Designing a minibinder against CheW

The target was the chemotaxis protein CheW from Clostridia.

Target sequence: MKEIQVVAFNLAKEEYAIDILAVQEIIRPTAITRVPKAPSYIEGVINLRGNVVPVVNLRHRFGLKEEEQTETSRVIILIINDMKIGITVDNVTEVIRIKEEDIEVPDLSDSLDQRFVQGVGKYNGRLLLLLDLEEILELTT

Starting binder sequence: NPLIEMIKERKEKYSDEEELRKAFKELIKEVGEKDKDLARQMKSVRYLFGSAKIAMETFLEEAEQ

Structure prediction before any mutation:
Amino acid sequence: MKEIQVVAFNLAKEEYAIDILAVQEIIRPTAITRVPKAPSYIEGVINLRGNVVPVVNLRHRFGLKEEEQTETSRVIILIINDMKIGITVDNVTEVIRIKEEDIEVPDLSDSLDQRFVQGVGKYNGRLLLLLDLEEILELTT
Amino acid sequence: NPLIEMIKERKEKYSDEEELRKAFKELIKEVGEKDKDLARQMKSVRYLFGSAKIAMETFLEEAEQ
């Protein structure tokens, strides 16, 4: 029986999940230094204890309406492909274990690019979109 | 920080995007030999920003704060 551990979070009215192995930490939003000439889905950079970390706006990347941050907003700090990257989310729900048998192939016909989703997990009556971070972030090496 | 100063000095040698792209890539390798976490930060901005000039300027400005 194989399980994966994921960090679950919300963007708009959908719940998503990412492999916990990619997550370094989860922080409350901090001041973001805007970089106007960067790609539009880059919110900017933050200084996290002396570390320069670019922050990606997943709402923009997914073509969702932008909304103001709230008290529940979080920044998930990722380590992926030897890079440190932050993503902003509406809230983090929990860390969960999902059995591989409860993960189905995605069939998302409409709004979200299916390349961004590697599976749909079922957990306690919830559906979680398991994200493919490498596709979302367009990592080439 | 001597590595930050090295990066700044190398940046001053170049003026166009192609030269900076090559220089930044080499700097990531050189920095990585001494400070892997700093190189990781440089790599992140290099790949996400699409412009080596903007990435290097942003990195240096934020790293010096």
């Amino acid at each position: 029986m194989k399980e994966i551990q994921v960090v679950a979070f919300n963007l708009a009215k959908e719940e998503y999940a990412i492999d916990i192995l990619a997550v370094q930490e989860i922080i409350r939003p901090t001041a973001i230094t805007r970089v106007p000439k960067a790609p539009s889905y880059i919110e900017g950079v933050i200084n996290l204890r002396g570390n320069v970390v670019p922050v990606v706006n997943l709402r923009h990347r997914f073509g969702l309406k932008e909304e103001e941050q709230t008290e529940t907003s979080r920044v998930i700090i990722l380590i992926i492909n030897d890079m440190k990257i932050g993503i902003t989310v509406d809230n983090v729900t929990e860390v969960i274990r999902i059995k591989e048998e409860d993960i189905e192939v995605p069939d998302l016909s409409d709004s979200l690019d299916q390349r961004f989703v590697q599976g749909v997990g079922k957990y306690n009556g919830r559906l979680l979109l398991l994200l493919d971070l490498e596709e979302i972030l367009e990592l080439t090496t | 920080n001597p590595l930050i100063e090295m990066i700044k000095e190398r940046k001053e040698k170049y003026s166009d995007e192609e030269e900076l792209r090559k220089a930044f890539k080499e700097l990531i390798k050189e920095v990585g030999e001494k400070d892997k976490d700093l190189a990781r930060q440089m790599k992140s901005v290099r790949y996400l920003f699409g412009s080596a000039k903007i990435a290097m300027e942003t990195f240096l400005e934020e790293a010096e704060q």

All structures and outcomes here were computed by a predictive model, and none was confirmed by experiment.

The first variant combined V45T in the binder's third helix with I54M in its fourth. Binder Val45 had rested on target Pro54, and binder Ile54 on target Lys37. The model rated the variant less likely to bind than the start, which remained the working design. No reliable pose emerged. Threonine may have put a hydroxyl where the proline ring suited a nonpolar neighbour, but either mutation could have been responsible.

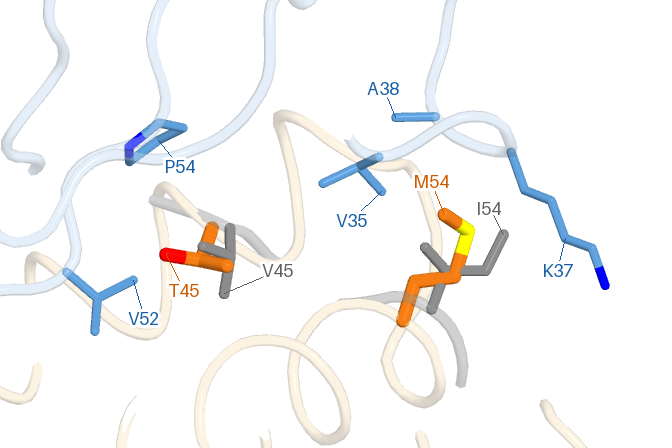
V45T and I54M laid onto the earlier pose, with old side chains in gray, new ones in orange, and target residues including Lys37 and Pro54 in blue. Dashes in these pictures mark polar contacts in a single prediction; the discussion ignores those that don't recur across predictions.

Next came R40L and E62Y. In helix 3, Arg40 had formed a salt bridge with target Asp82 and touched Ile79, Met83 and Lys84. In helix 4, Glu62 had hydrogen-bonded to target Thr33 and Asn47 and touched Val45 and Val52. The predicted chance of binding was about unchanged, and neither mutation was kept. Leu40 retained target Asp82, Met83 and Lys84 as neighbours, and Tyr62 retained Val45 and Val52. Binder Lys43 took over the salt bridge, perhaps offsetting the lost polar contacts.

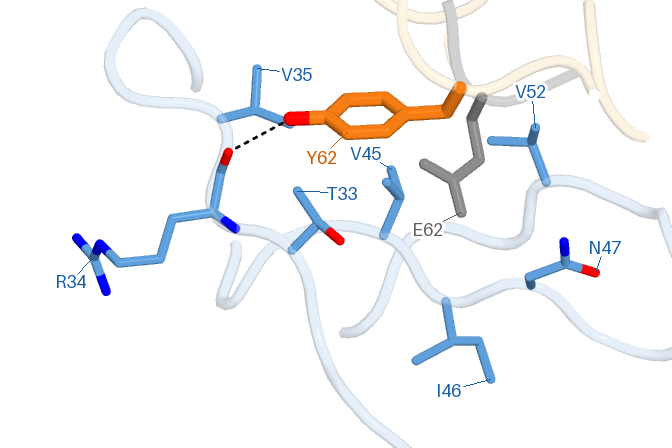
E62Y beside target Thr33, Val45, Asn47 and Val52.

Q41L and I54W replaced Gln41, which had hydrogen-bonded to target Asn51 and the Val52 backbone, and Ile54, the neighbour of target Lys37. By the model, this variant was less likely to bind, and it was dropped. Its placement was uncertain. A leucine side chain cannot make glutamine's hydrogen bonds, a plausible cost, though the bulky tryptophan may also have interfered.

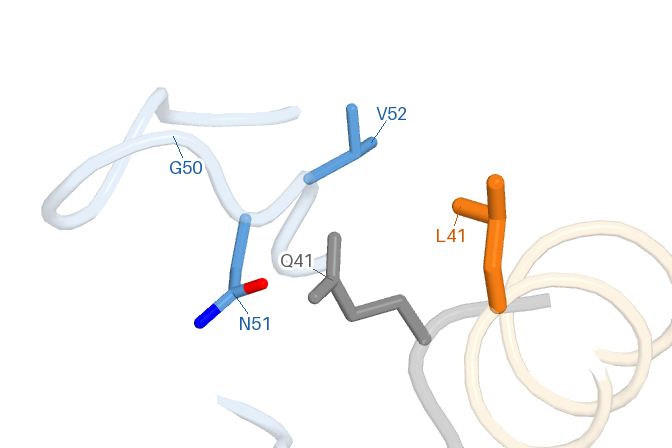
Q41L near target Gly50, Asn51 and Val52.

K43W and F49E both fell in helix 3. Lys43 had bonded to the backbone of target Asn81 and leaned on Met83, while Phe49 had sat among target Val35, Ala38, Ile42 and Val45. Binding became far less likely in the prediction, and the pair was discarded. With no dependable pose, one reasonable inference was that charged glutamate suited this hydrophobic patch poorly, since burying a charge strips away its water. Trp43 may have added to the damage.

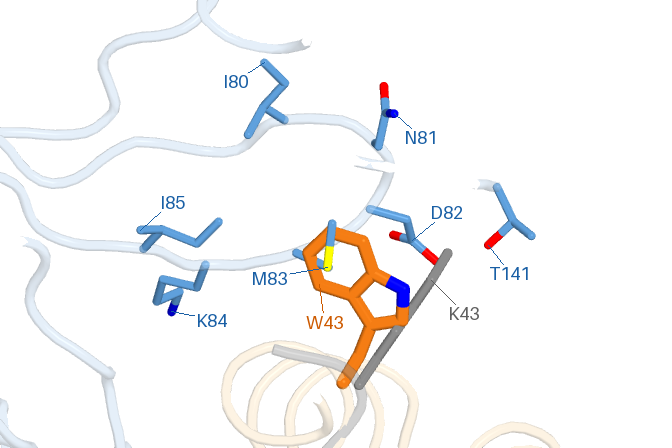
K43W laid onto the earlier pose, near target Asn81, Asp82 and Met83.

Another variant paired D37L with S44N. Asp37 had made a salt bridge with target Lys84, and Ser44 had bonded to that residue's backbone while touching target Pro54. The model judged it less likely to bind, so the starting design stood. The new contacts could not be established. Losing the charge pair might have mattered, as might crowding by the larger asparagine.

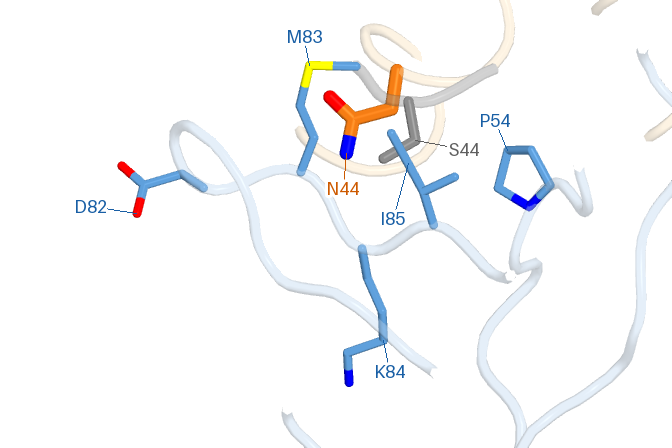
S44N among target Pro54, Met83 and Lys84.

L48F and I54D altered Leu48, which had nestled against target Ile42, Pro54 and Ile85, and Ile54, beside target Lys37. The result was about as likely to bind, by the model, and was not adopted. Phe48 kept leucine's partners and reached target Leu137, while Asp54 formed a salt bridge with Lys37. Binder Phe49, however, lost touch with target Ile42, so gains and losses may have balanced.

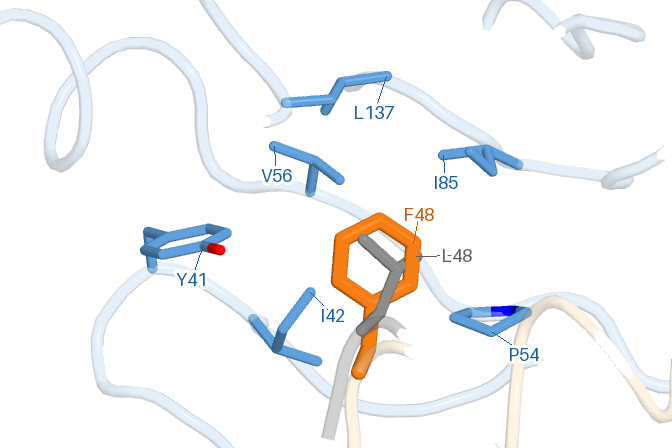
L48F against target Ile42, Pro54, Ile85 and Leu137.

R40N and K43R changed two residues facing one target loop. Arg40 had paired with target Asp82, and Lys43 had contacted the Asn81 backbone and Met83. The model found this variant far more likely to bind, and it became the working design. Asn40 hydrogen-bonded to the Asp82 backbone, while Arg43 kept lysine's partners. Binder Ser44 gained contact with target Met83, although both it and binder Asp37 lost their bonds to Lys84. A short amide and arginine's broad hydrogen-bonding head may have fitted the loop backbone better, but their contributions could not be separated.

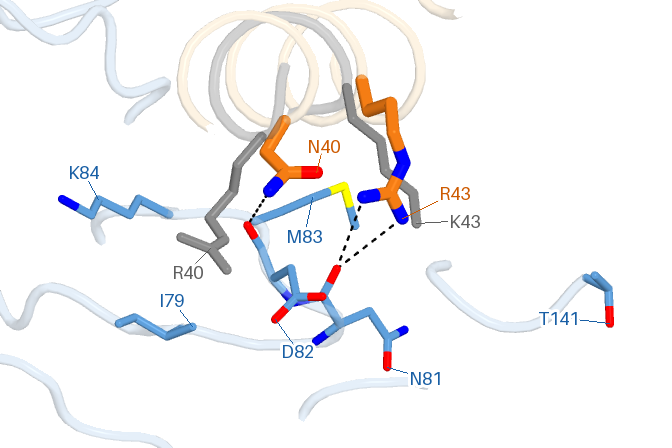
R40N and K43R alongside target Asn81, Asp82, Met83 and Lys84.

On this background, D37E lengthened Asp37, now only grazing target Asn51, and F49Y added a hydroxyl to Phe49, which lay on target Val35, Ala38, Ile42, Val45 and Pro54. The variant was predicted to be far less likely to bind and was set aside. The model could not place it reliably. A hydroxyl may have been unwelcome on the nonpolar patch, though Glu37 could not be ruled out.

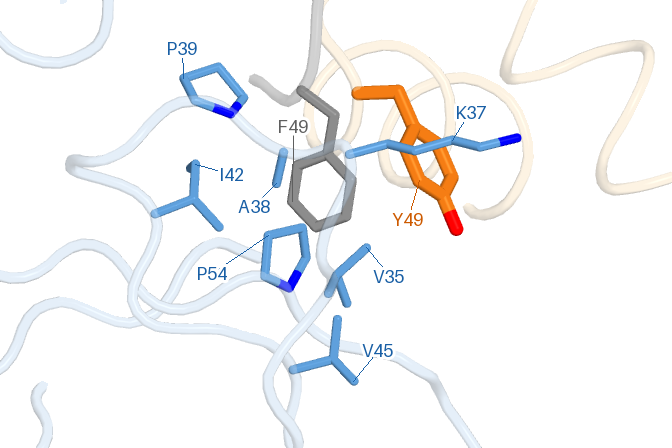
F49Y surrounded by target Val35, Ala38, Ile42 and Pro54.

N40S was then tried with F49E. Asn40 had held the backbone of target Asp82, and Phe49 had covered the patch around target Val35. The modelled likelihood of binding fell steeply, leaving the working design unchanged. No trustworthy pose was available, but a second large loss involving Glu49, with a different companion mutation, strengthened the case against charge there.

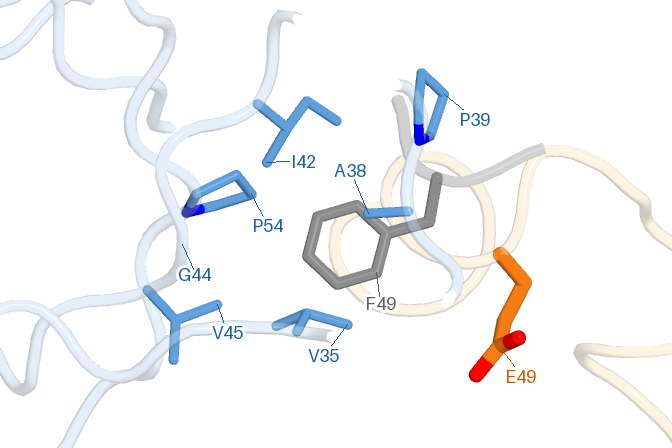
F49E facing target Val35, Ala38, Ile42 and Val45.

K34T and S44A followed. Lys34, in helix 2, had made no lasting target contact, whereas Ser44 had sat against target Pro54 and Met83. This variant was more likely to bind, according to the model, and both mutations were carried forward. Thr34 likewise made no steady contact, and Ala44 kept serine's neighbours. Binder Gln41 shifted from target Asn51 to Lys84, bonding to its backbone. Serine had already lost its hydrogen bond to the target, so a small nonpolar residue plausibly suited the spot better, although Thr34 might have helped indirectly.

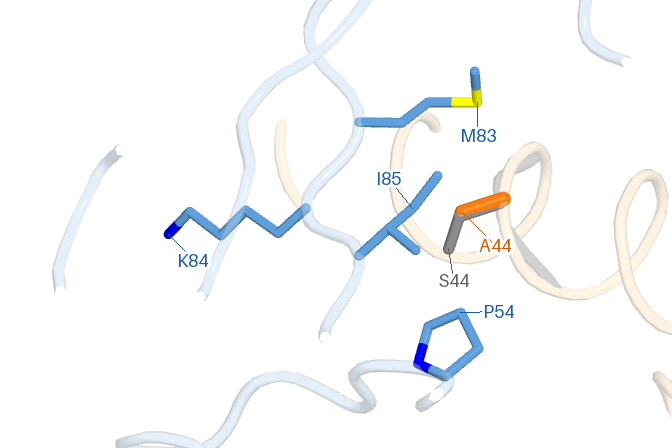
S44A next to target Pro54, Met83 and Lys84.

K11F changed a helix 1 lysine with no steady target contact, and E62V replaced the glutamate that bonded to target Thr33 and touched Val45 and Val52. Together they made binding far less likely by the model and were rejected. Phe11 stayed off the target, while Val62 touched target Thr33, Val45, Asn47 and Val52. Binder Gln41 swung back from Lys84 to Asn51, and binder Leu48 lost target Leu137. These shifts did not clearly explain so large a drop; Phe11 may have disturbed the binder's own fold.

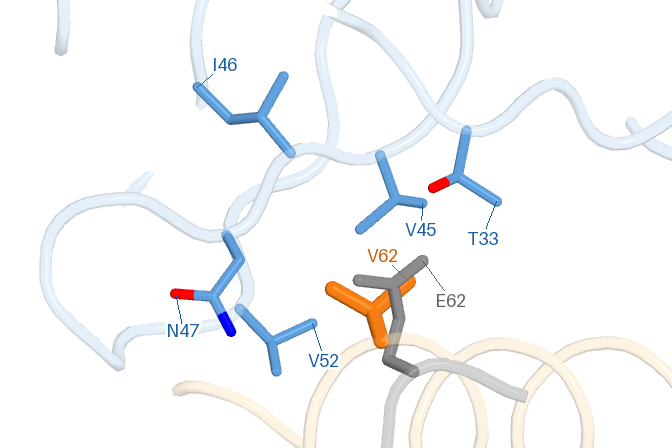
E62V near target Thr33, Val45, Asn47 and Val52.

Q41Y came with L48M. Gln41 had bridged the backbones of target Val52 and Lys84, and Leu48 had contacted target Pro54, Val56, Ile85 and Leu137. The model considered the variant far less likely to bind, and it went no further. Its pose was unresolved. Tyrosine probably could not reproduce the bonds of glutamine's amide, and flexible methionine may have filled leucine's place less well.

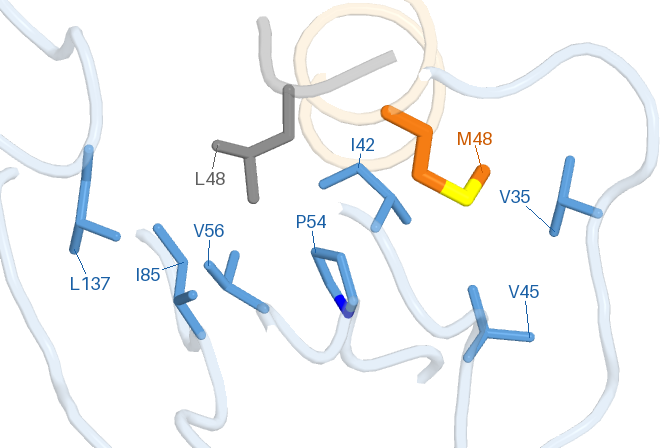
L48M amid target Pro54, Val56, Ile85 and Leu137.

Y47I and F49I removed two aromatic rings from helix 3. Tyr47 had lain on target Met83, Leu139 and Thr141, and Phe49 on its hydrophobic patch. The predicted likelihood of binding hardly moved, so the working design was retained. Ile47 touched only target Met83, and Ile49 only Val35 and Ala38. Tolerance of this smaller footprint suggested that nonpolar character mattered more than a ring at position 49.

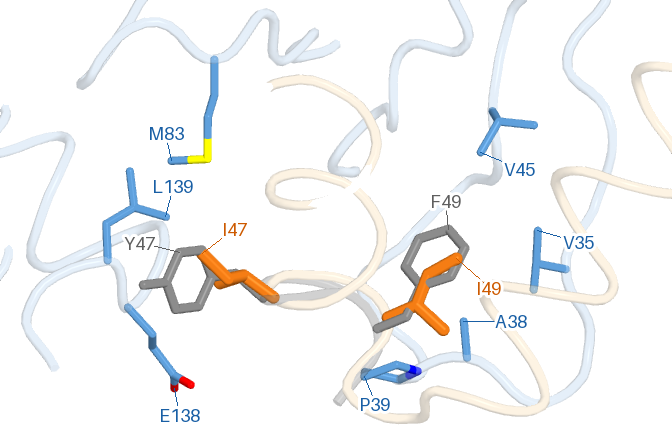
Y47I and F49I with target Val35, Ala38, Met83 and Leu139.

R43L was combined with Q65T at the binder's tail. Arg43 had bonded to the backbone of target Asn81 and rested on Met83, while Gln65 had only brushed target Thr33. By the model, binding was far less likely, and neither change was kept. No convincing pose emerged. Losing arginine's hydrogen bond seemed the likelier cause, given how little Gln65 had touched.

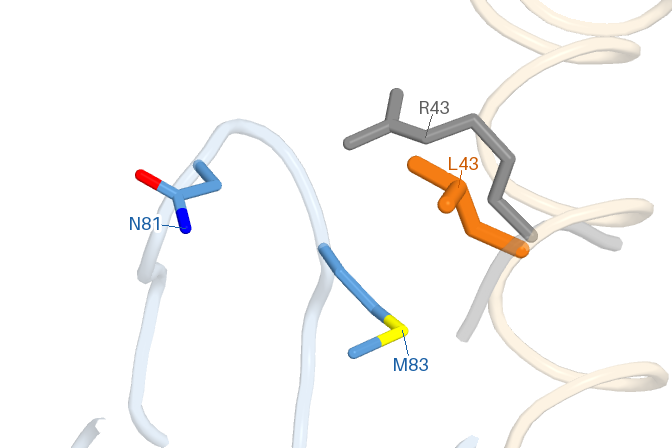
R43L beside target Asn81 and Met83.

T34I and V45M altered Thr34, which had no regular target partner, and binder Val45, which sat on target Pro54. The variant came out less likely to bind in the model and was dropped. Ile34 made no steady contact either, and Met45 touched target Val52 instead of Pro54. Compact valine may have fitted the proline ring better than a long side chain did.

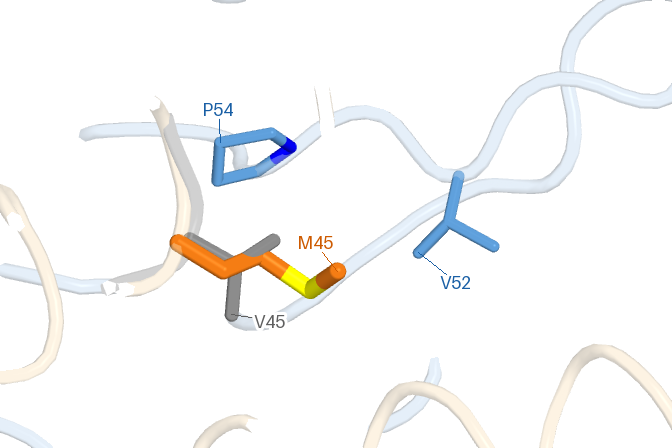
V45M near target Val52 and Pro54.

Y47M was paired with E62V. Tyr47 had contacted target Met83, Leu139 and Thr141, and Glu62 had bonded to target Thr33. The model rated this variant more likely to bind, making it the working design. Met47 lay against target Met83 and Leu139, Val62 only skimmed target Val45 and Val52, and binder Gln65 took over the bond to Thr33. Methionine may have adapted well to its nonpolar neighbours, though neither mutation was tested alone. The result also suggested that the earlier drop with E62V had depended on K11F.

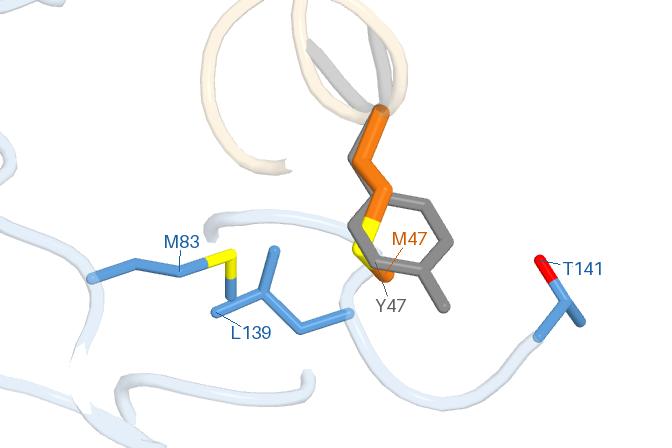
Y47M against target Met83, Leu139 and Thr141.

R43G and I54A trimmed Arg43, which had engaged target Asn81 and Met83, and Ile54, which had leaned on target Lys37. Binding was less likely by the model, and the pair was not kept. Gly43 lost the hydrogen bond and scarcely reached Met83, while Ala54 made only glancing contact with target Val35, Pro36 and Lys37. Reduced contact probably contributed, and glycine may also have loosened helix 3.

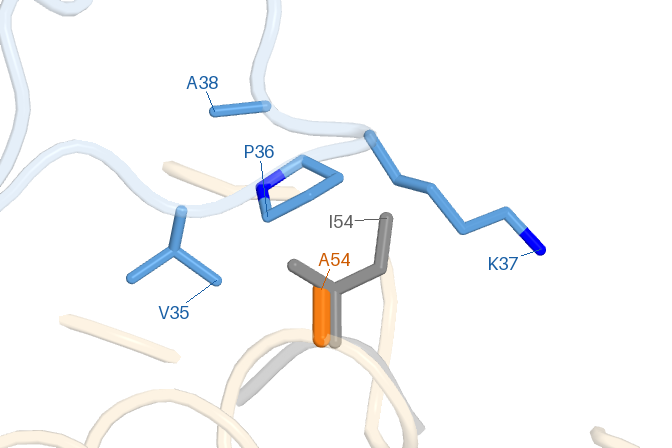
I54A beside target Val35, Pro36 and Lys37.

The best design overall carried K34T, R40N, K43R, S44A, Y47M and E62V. By the model, it was far more likely to bind than the start, and its interface was predicted with confidence.

Final binder sequence: NPLIEMIKERKEKYSDEEELRKAFKELIKEVGETDKDLANQMRAVRMLFGSAKIAMETFLEVAEQ

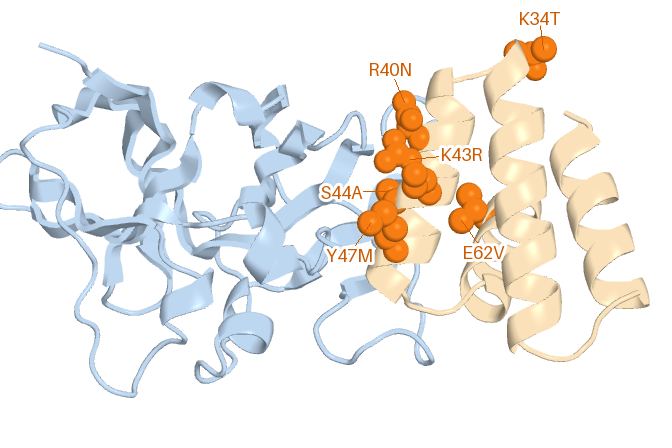
The final complex, with the target in pale blue, the binder in pale orange, and side chains that differ from the start as orange spheres.

The predictions favored an interface carried by binder helix 3, with polar side chains bonding to the target's backbone: Asn40 to Asp82, Gln41 to Val52 and Lys84, and Arg43 to Asn81. Further along, they favored nonpolar residues: small Ala44 and compact Val45 on target Pro54, Met47 on target Met83 and Leu139, Leu48 on target Pro54, Ile85 and Leu137, and Phe49 on the patch around target Val35 and Ala38. Phenylalanine at 48 and isoleucine at 47 and 49 were tolerated. Binder Ile54, Thr58, Phe59 and Gln65 added contacts with target Lys37, Val45, Val52 and Thr33, respectively.

Because mutations came in pairs, each preference remained an inference. Within that limit, the predictions favored avoiding charge or a hydroxyl at binder position 49, loss of the amide at 41, hydrophobic residues or glycine at 43, a larger residue at 44, and a polar or long one at 45.